# Side-chain swaps in a nanobody against a Verrucomicrobiota lipoprotein

Our target was a lipoprotein from Verrucomicrobiota, or possibly one domain of it.

Target sequence: MAKSRSAYILLSMLFLLGACMENEKPVTLGMSLIDKKISMTKSKVNELNVEVYLISEEEATGELLAKAMDINSLEIGRAKQALTLGKDEAKLITFTFDTNVEMDLVTKFVIDFRKE

Starting nanobody, numbered sequentially along the chain: QVQLQESGGGLVQPGGSLRLSCAASGLTSSIFAMGWFRQAPGKEREFVAMIFSENGITDYADSVKGRFTISRDNGKNTVYLQMDSLKPEDTAVYYCAAAVEPPSRYKRPESYDSWGQGTQVTVSS

Predicted starting complex, target first:
Amino acid sequence: MAKSRSAYILLSMLFLLGACMENEKPVTLGMSLIDKKISMTKSKVNELNVEVYLISEEEATGELLAKAMDINSLEIGRAKQALTLGKDEAKLITFTFDTNVEMDLVTKFVIDFRKE
Amino acid sequence: QVQLQESGGGLVQPGGSLRLSCAASGLTSSIFAMGWFRQAPGKEREFVAMIFSENGITDYADSVKGRFTISRDNGKNTVYLQMDSLKPEDTAVYYCAAAVEPPSRYKRPESYDSWGQGTQVTVSS
Repeated sequence: MAKSRSAYILLSMLFLLGACMENEKPVTLGMSLIDKKISMTKSKVNELNVEVYLISEEEATGELLAKAMDINSLEIGRAKQALTLGKDEAKLITFTFDTNVEMDLVTKFVIDFRKE
Repeated sequence: QVQLQESGGGLVQPGGSLRLSCAASGLTSSIFAMGWFRQAPGKEREFVAMIFSENGITDYADSVKGRFTISRDNGKNTVYLQMDSLKPEDTAVYYCAAAVEPPSRYKRPESYDSWGQGTQVTVSS
């Protein structure tokens, strides 16, 4: 019952193929958001701005942290936003990264949440 | 502009099923969310179900969870409401709705920009 390392390679190649779809850098919710039953229905990346539309099954109050990650999964920028959502509410959140962030090096964004 | 056309309403016995359809036309690429509302005589229009366009996430009113299912076709221009285990209290005019801006309160009718003309669903013995 040996698990093949080919599965990891295939998953990595599928991930890279998604990154090669040029104008739509992936935005992923970290486990801290998923654990709070917060979902993202839409994302849009435009220059220094990352917009996400978040919905919550339960009330949620806390801080969002958007991390800009390079090809080696190293964080090269971050932006913060407060989040207050009631049950069955949705909110459009815009993260604006500092102008010194090398956005051309960013391959993905990861959003984390800290409950207040 | 988005235009919506419902179909599939009718008379059904308690415990029966109906499937409603809502065909969207016009600037359908601008649709952010589609949903169903209903209005019984003398009552306010109330939320039934909705689906977000980009990733297909759905939500339902508590009164219909487990009995109704919202879905859409591959082209994303037609939304369906499968209604199972129908009860007399489901009797209403059912309206399809679409939002072209991200709604902050997606269970409220005020968040939807376009509306169909409605289709009657009657559940009676």

Every structure and every effect on binding here was computed rather than measured.

## Round 1: Asn55Lys, Pro102Gly, Ser104Gly and Arg105Tyr

We began with four swaps in the binder. In its CDR2 loop, Asn55 had hydrogen-bonded to the backbone of target Met40 and rested against Thr41. In CDR3, Pro102 had leaned on target Tyr53, Ser104 had paired backbones with target Ala90, and Arg105 had formed a salt bridge with target Glu89.

With all four together, predicted binding improved over the starting design, and this variant became the parent, the design on which further swaps were made.

Lys55 lay against target Met40 and Thr41, and Gly102 only grazed Tyr53. Gly104 kept the backbone hydrogen bond, while Tyr105 rested on target Glu89 and hydrogen-bonded to it. Binder Phe52 and Pro103 lost their contacts with target Tyr53. Perhaps the glycines let CDR3 settle more comfortably, but no single swap could take the credit.

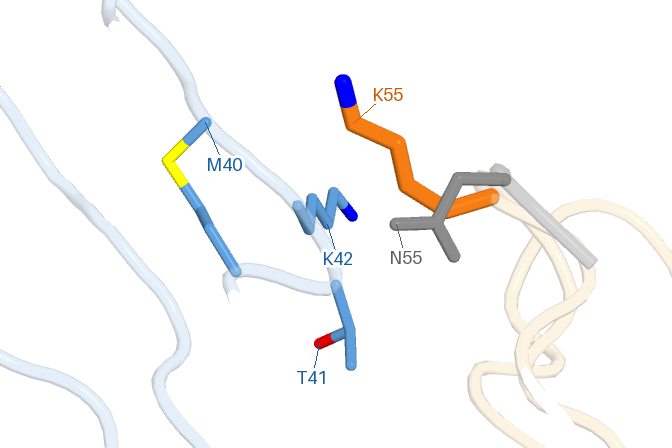
Asn55Lys beside target Met40, Thr41 and Lys42, with the old side chain gray, the new one orange and target residues blue. In every panel, a dashed line is a polar contact in that particular model; the text follows the consensus of the predictions, so the two can differ.

## Round 2: Tyr106Phe

This swap removed the hydroxyl from binder Tyr106, a CDR3 residue that sat against target Ile55 and Asp88 and shared a backbone hydrogen bond with Asp88.

For binding to the target, Tyr106Phe was predicted to be detrimental, and the parent kept its tyrosine.

The variant could not be placed reliably on the target. The hydroxyl may have helped this version of the loop, although the parent's contacts did not show how.

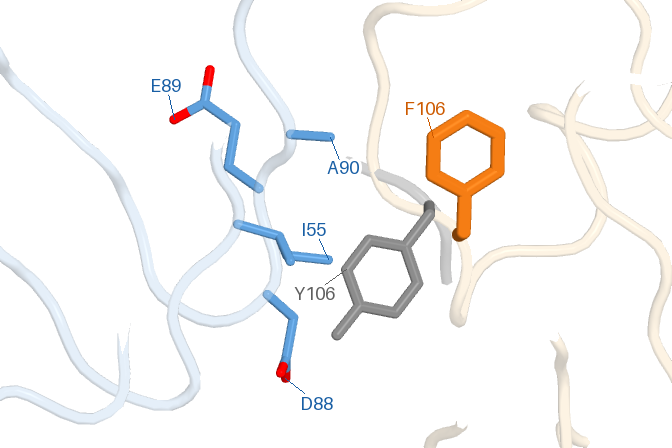
Tyr106Phe with target Ile55, Asp88, Glu89 and Ala90.

## Round 3: Tyr106Gly

Here the same binder tyrosine, which lay against target Ile55 and Asp88, was exchanged for glycine.

The Tyr106Gly variant was predicted to be a far worse binder than the parent and was set aside.

No trustworthy bound arrangement emerged. Glycine could in principle still make the backbone bond, so the likelier costs were the missing ring and a floppier loop.

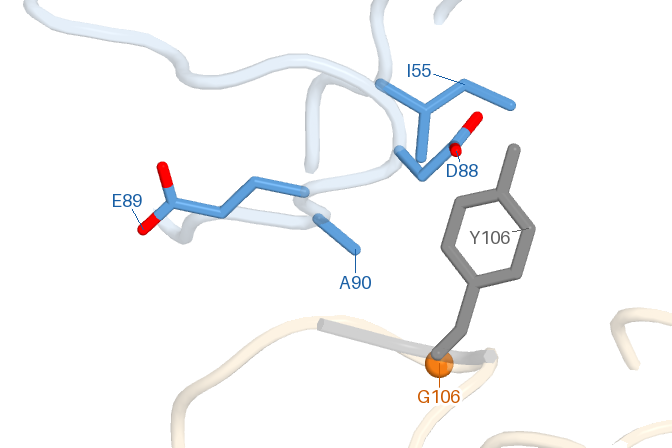
Tyr106Gly laid onto the parent's pose, near target Ile55, Asp88, Glu89 and Ala90.

## Round 4: Glu54Tyr, Gly104Ala, Tyr105Phe and Tyr106Trp

Next came swaps in two binder loops. Glu54 in CDR2 had touched target Lys42. In CDR3, Gly104 had bonded to the backbone of target Ala90, Tyr105 had engaged Glu89, and Tyr106 had met Ile55 and Asp88.

In this variant, the binder's modelled hold on the target was much weaker, and none of the swaps was kept.

Its contacts were too uncertain to read. Larger side chains at binder positions 54, 104 and 106 might have crowded the interface, but their effects could not be separated.

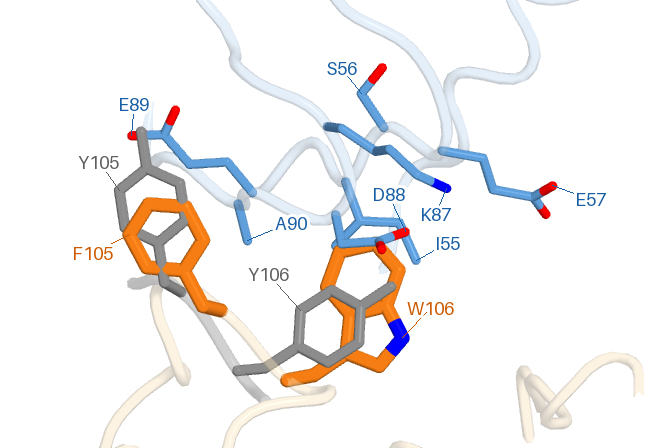
Tyr106Trp and Tyr105Phe among target residues including Ile55, Asp88, Glu89 and Ala90.

## Round 5: Tyr106Asn

Now a small polar amide replaced the binder ring that rested on target Ile55 and Asp88.

Tyr106Asn left the predicted hold far looser than the parent's, so tyrosine stayed.

The complex again lacked a dependable geometry. Asparagine and glycine had both fared worse than phenylalanine, suggesting that the ring mattered and that polarity could not stand in for it.

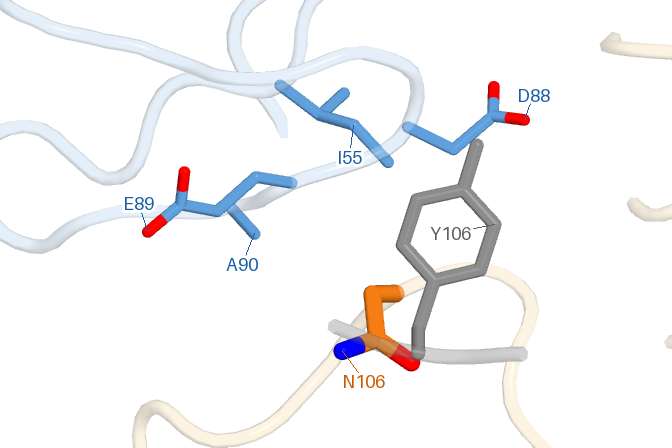
Tyr106Asn alongside target Ile55, Asp88, Glu89 and Ala90.

## Round 6: Pro103Val

Earlier in CDR3, binder Pro103 had rested on target Ala90. Valine offered a similar amount of hydrocarbon without a ring tying it to the backbone.

With Pro103Val, computed binding improved over the parent, and the swap was carried forward.

Yet Val103 only brushed target Ala90, so its own contacts did not explain the gain. Releasing proline's constraint may have let the surrounding loop sit better.

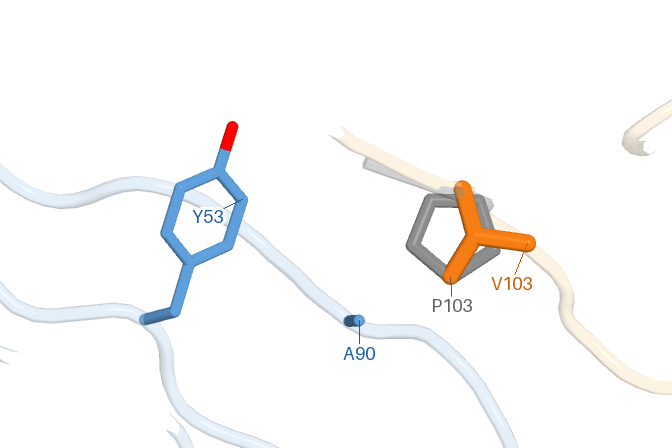
Pro103Val near target Tyr53 and Ala90.

## Round 7: Gly104Tyr

Next door, binder Gly104 met target Ala90 through a hydrogen bond between their backbones. This swap gave it a large aromatic side chain.

For predicted binding, Gly104Tyr was strongly detrimental, and the parent stood.

No convincing placement was found. Backbone pairing brings two chains close together, and there was probably room for glycine or the original serine but not for tyrosine.

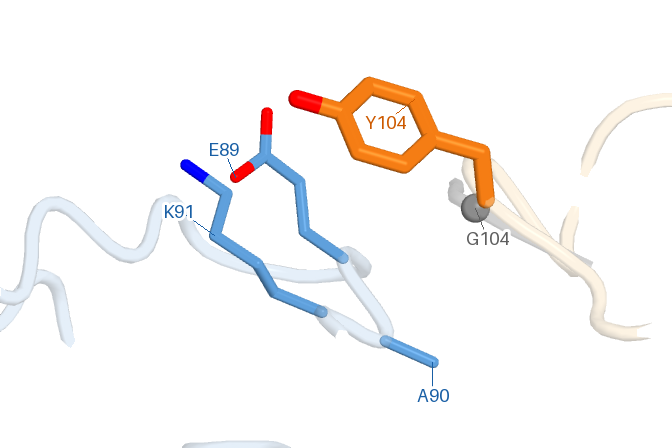
Gly104Tyr with target Glu89, Ala90 and Lys91.

## Round 8: Gly104Leu

The same binder glycine, paired with target Ala90, was then changed to branched, nonpolar leucine.

The Gly104Leu variant was modelled as a much worse binder than the parent and was dropped.

Its position on the target was uncertain too. With aromatic and aliphatic replacements faring alike, size or backbone freedom seemed the likely issue.

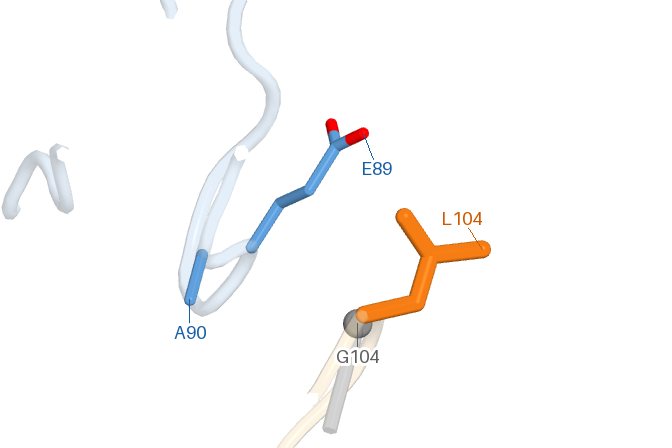
Gly104Leu next to target Glu89 and Ala90.

## Round 9: Met34Ile, Lys55Phe, Val103Pro and Tyr106Phe

This round reached all three binding loops. Binder Met34 in CDR1 had no consistent target contact, Lys55 lay against target Met40 and Thr41, Val103 skimmed Ala90, and Tyr106 touched and hydrogen-bonded to Asp88.

In this variant, the expected hold on the target was far weaker, and all four swaps were discarded.

There was no reliable complex to inspect. The set recreated the Pro103 and Phe106 pairing of round 2, which may have contributed, but so might either of the other swaps.

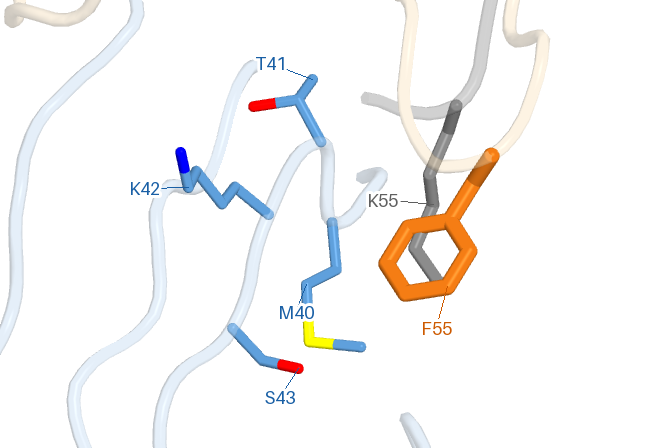
Lys55Phe beside target Met40, Thr41, Lys42 and Ser43.

## Round 10: Val103Phe

Binder Val103, in only glancing contact with target Ala90, was enlarged to phenylalanine.

Val103Phe left the computed hold looser than the parent's, so valine remained.

Phe103 did sit more fully against target Ala90, but binder Glu101 lost its backbone hydrogen bond to target Tyr53. The ring may have bought its local contact by displacing another part of the loop.

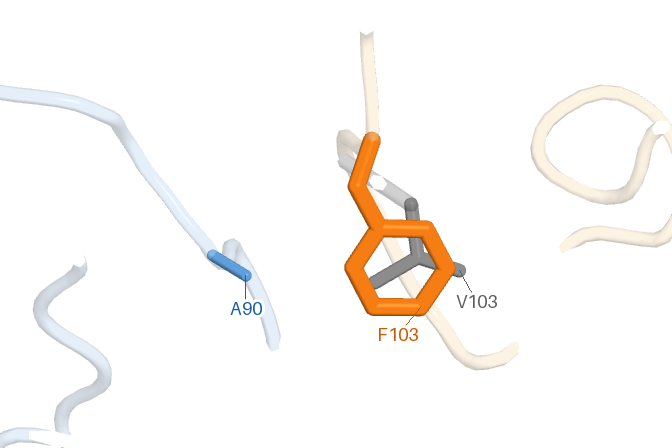
Val103Phe with target Ala90.

## Round 11: Tyr106Phe

This swap took the hydroxyl off binder Tyr106. In the current parent, that tyrosine rested on target Asp88 and hydrogen-bonded to it, in addition to pairing with its backbone.

This time, predicted binding improved greatly over the parent, and the Tyr106Phe variant took its place.

Phe106 now lay against target Ala90, and binder Val103 gained contacts with target Tyr53, Lys91 and Leu92. In exchange, position 106 gave up its bonds to target Asp88, binder Phe52 left Ala90, and the hydrogen bonds from binder Glu101 to target Tyr53 and from binder Tyr105 to target Glu89 disappeared.

Why had round 2 gone the other way? The two parents differed only at position 103. Plausibly, losing the hydroxyl let the loop shift toward closer nonpolar packing, an arrangement that valine could support and proline could not.

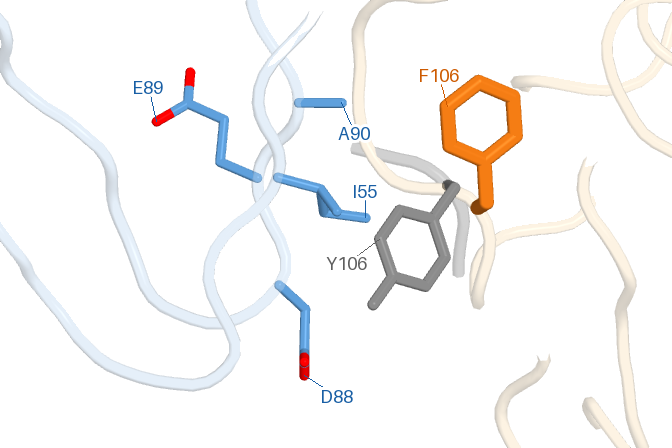
Tyr106Phe amid target Ile55, Asp88, Glu89 and Ala90.

## Round 12: Phe32Leu, Lys55Pro, Ile57Thr and Tyr105Trp

Binder Phe32 in CDR1 had nestled against target Thr41, Lys42 and Tyr53. Binder Lys55 and Ile57 had both touched Thr41, with Lys55 also reaching Met40, and Tyr105 had lain along target Asp88 and Glu89.

For binding, the four swaps together were predicted to be highly detrimental, and none was retained.

The bound structure was unresolved. Smaller side chains may have thinned the packing around target Thr41, or proline may have bent CDR2, or tryptophan may have been too large.

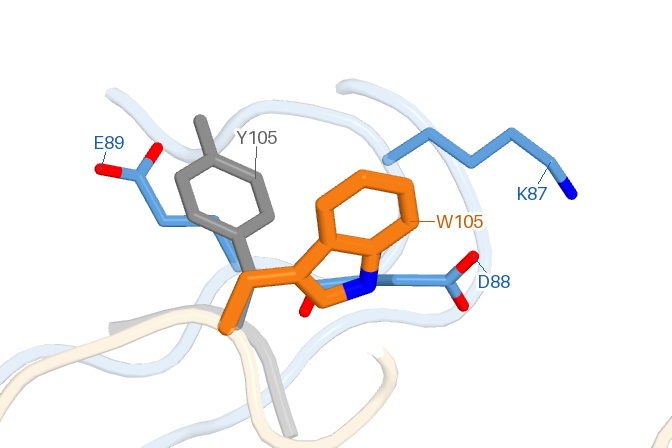
Tyr105Trp laid onto the parent's pose, by target Lys87, Asp88 and Glu89.

## Round 13: Gly102Asn

Back in CDR3, binder Gly102, which lightly touched target Tyr53 and Ala90, became asparagine.

The Gly102Asn variant was computed to be a far poorer binder than the parent, so glycine stayed.

No new contacts could be assigned with confidence. Since the starting design had accommodated proline here, the need for glycine's small size or flexibility may have arisen as the loop changed.

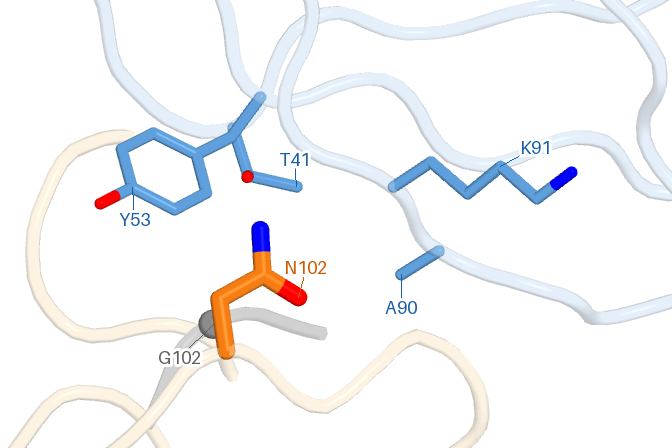
Gly102Asn laid onto the parent's pose, with target Thr41, Tyr53, Ala90 and Lys91.

## Round 14: Phe32Asp, Gly102Arg, Tyr105Leu and Phe106Ser

Three binder rings and a glycine changed together. Phe32 had contacted target Thr41, Lys42 and Tyr53, while Gly102 had grazed Tyr53 and Ala90. Tyr105 had met target Asp88 and Glu89, and Phe106 had covered Ala90.

In this variant, the predicted hold was much weaker, and the parent was kept.

It found no well-defined seat on the target. Lost aromatic packing and crowding at binder position 102 were both plausible causes, though neither was isolated.

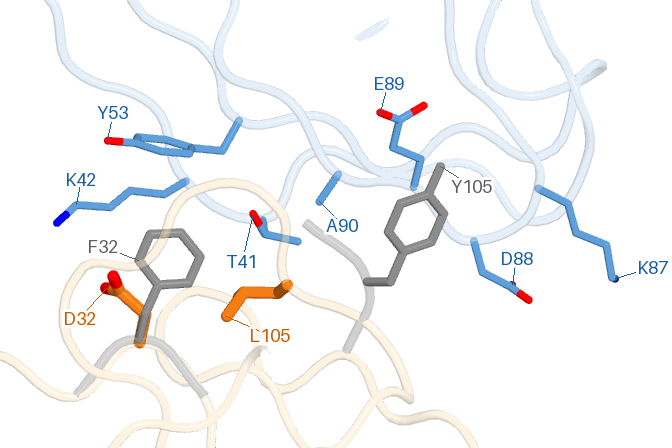
Phe32Asp and Tyr105Leu laid onto the parent's pose, near target residues including Thr41, Lys42, Tyr53, Asp88 and Glu89.

## Round 15: Asp59Ser

In CDR2, binder Asp59 sat close to target Asp88, one negative charge beside another. Serine made the binder's side of that pair uncharged.

Asp59Ser left the modelled hold about as it was, and the swap was not adopted.

Ser59 made no lasting contact with the target. Any repulsion may already have been softened by water, or by binder Lys107, which formed a salt bridge with the same Asp88.

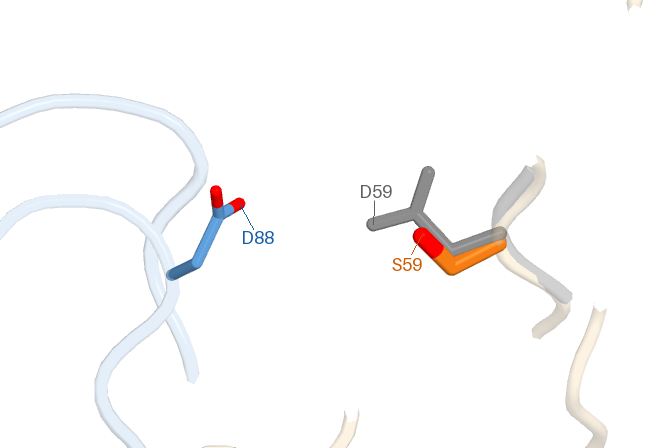
Asp59Ser near target Asp88.

## Round 16: Met34Ile

Binder Met34 in CDR1, which had no regular partner on the target, was exchanged for another hydrophobic residue, isoleucine.

With Met34Ile, predicted binding held roughly steady, and the parent stayed as it was.

Ile34 did not engage the target either, which probably explained the indifference. It also made this swap a less likely cause of the loss in round 9.

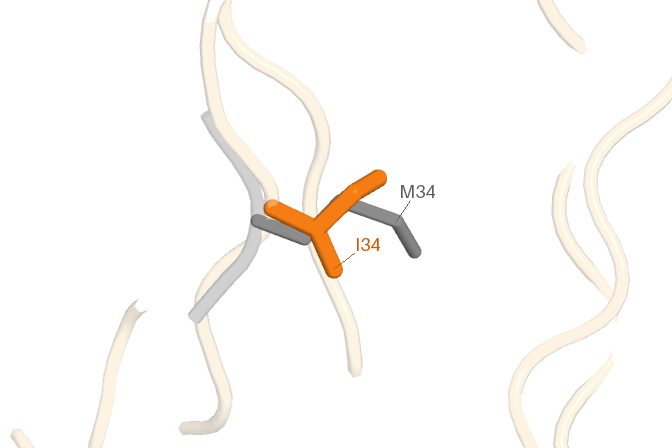
Met34Ile, with no target residue close enough to be drawn.

## The best design and what the target asked of it

The best design came from round 11 and carried Asn55Lys, Pro102Gly, Pro103Val, Ser104Gly, Arg105Tyr and Tyr106Phe. It was predicted to bind far better than the start, with moderate confidence in the modelled interface.

Final sequence: QVQLQESGGGLVQPGGSLRLSCAASGLTSSIFAMGWFRQAPGKEREFVAMIFSEKGITDYADSVKGRFTISRDNGKNTVYLQMDSLKPEDTAVYYCAAAVEGVGYFKRPESYDSWGQGTQVTVSS

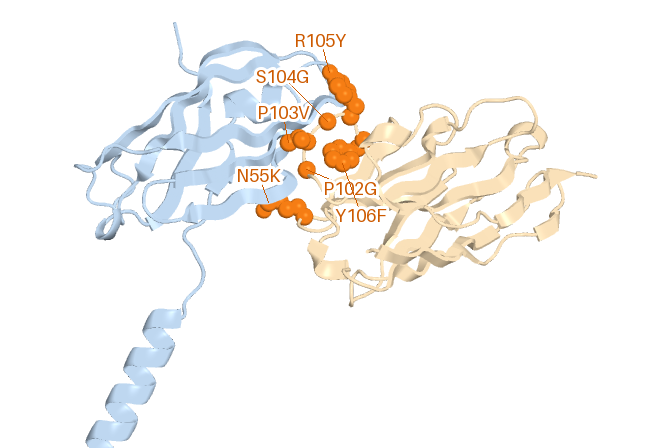
The whole final complex, with the target pale blue, the binder pale orange and side chains that differ from the start as orange spheres.

So what did the predictions favor? Above all, they favored a CDR3 fitted along the target's strand from Asp88 to Leu92. Glycine suited binder positions 102 and 104, the latter pairing with the backbone of target Ala90. A compact hydrophobic valine at 103 reached target Tyr53, Ala90, Lys91 and Leu92. Position 106 called for an aromatic ring, with phenylalanine preferred to tyrosine only once Val103 was present.

Around that core, binder Tyr105 lay against target Asp88 and Glu89, and Lys107 supplied a positive charge for Asp88. Binder Phe32, Phe52, Lys55 and Ile57 gathered around target Thr41, and Glu54 touched Lys42. None of these was swapped alone, so their individual requirements remained less certain.

The predictions argued against bulk at binder position 104, asparagine at 102, phenylalanine at 103 and small residues at 106, and they gave no clear reward for removing the charge at 59. They favored a loop that fitted as a whole, even at the cost of some hydrogen bonds.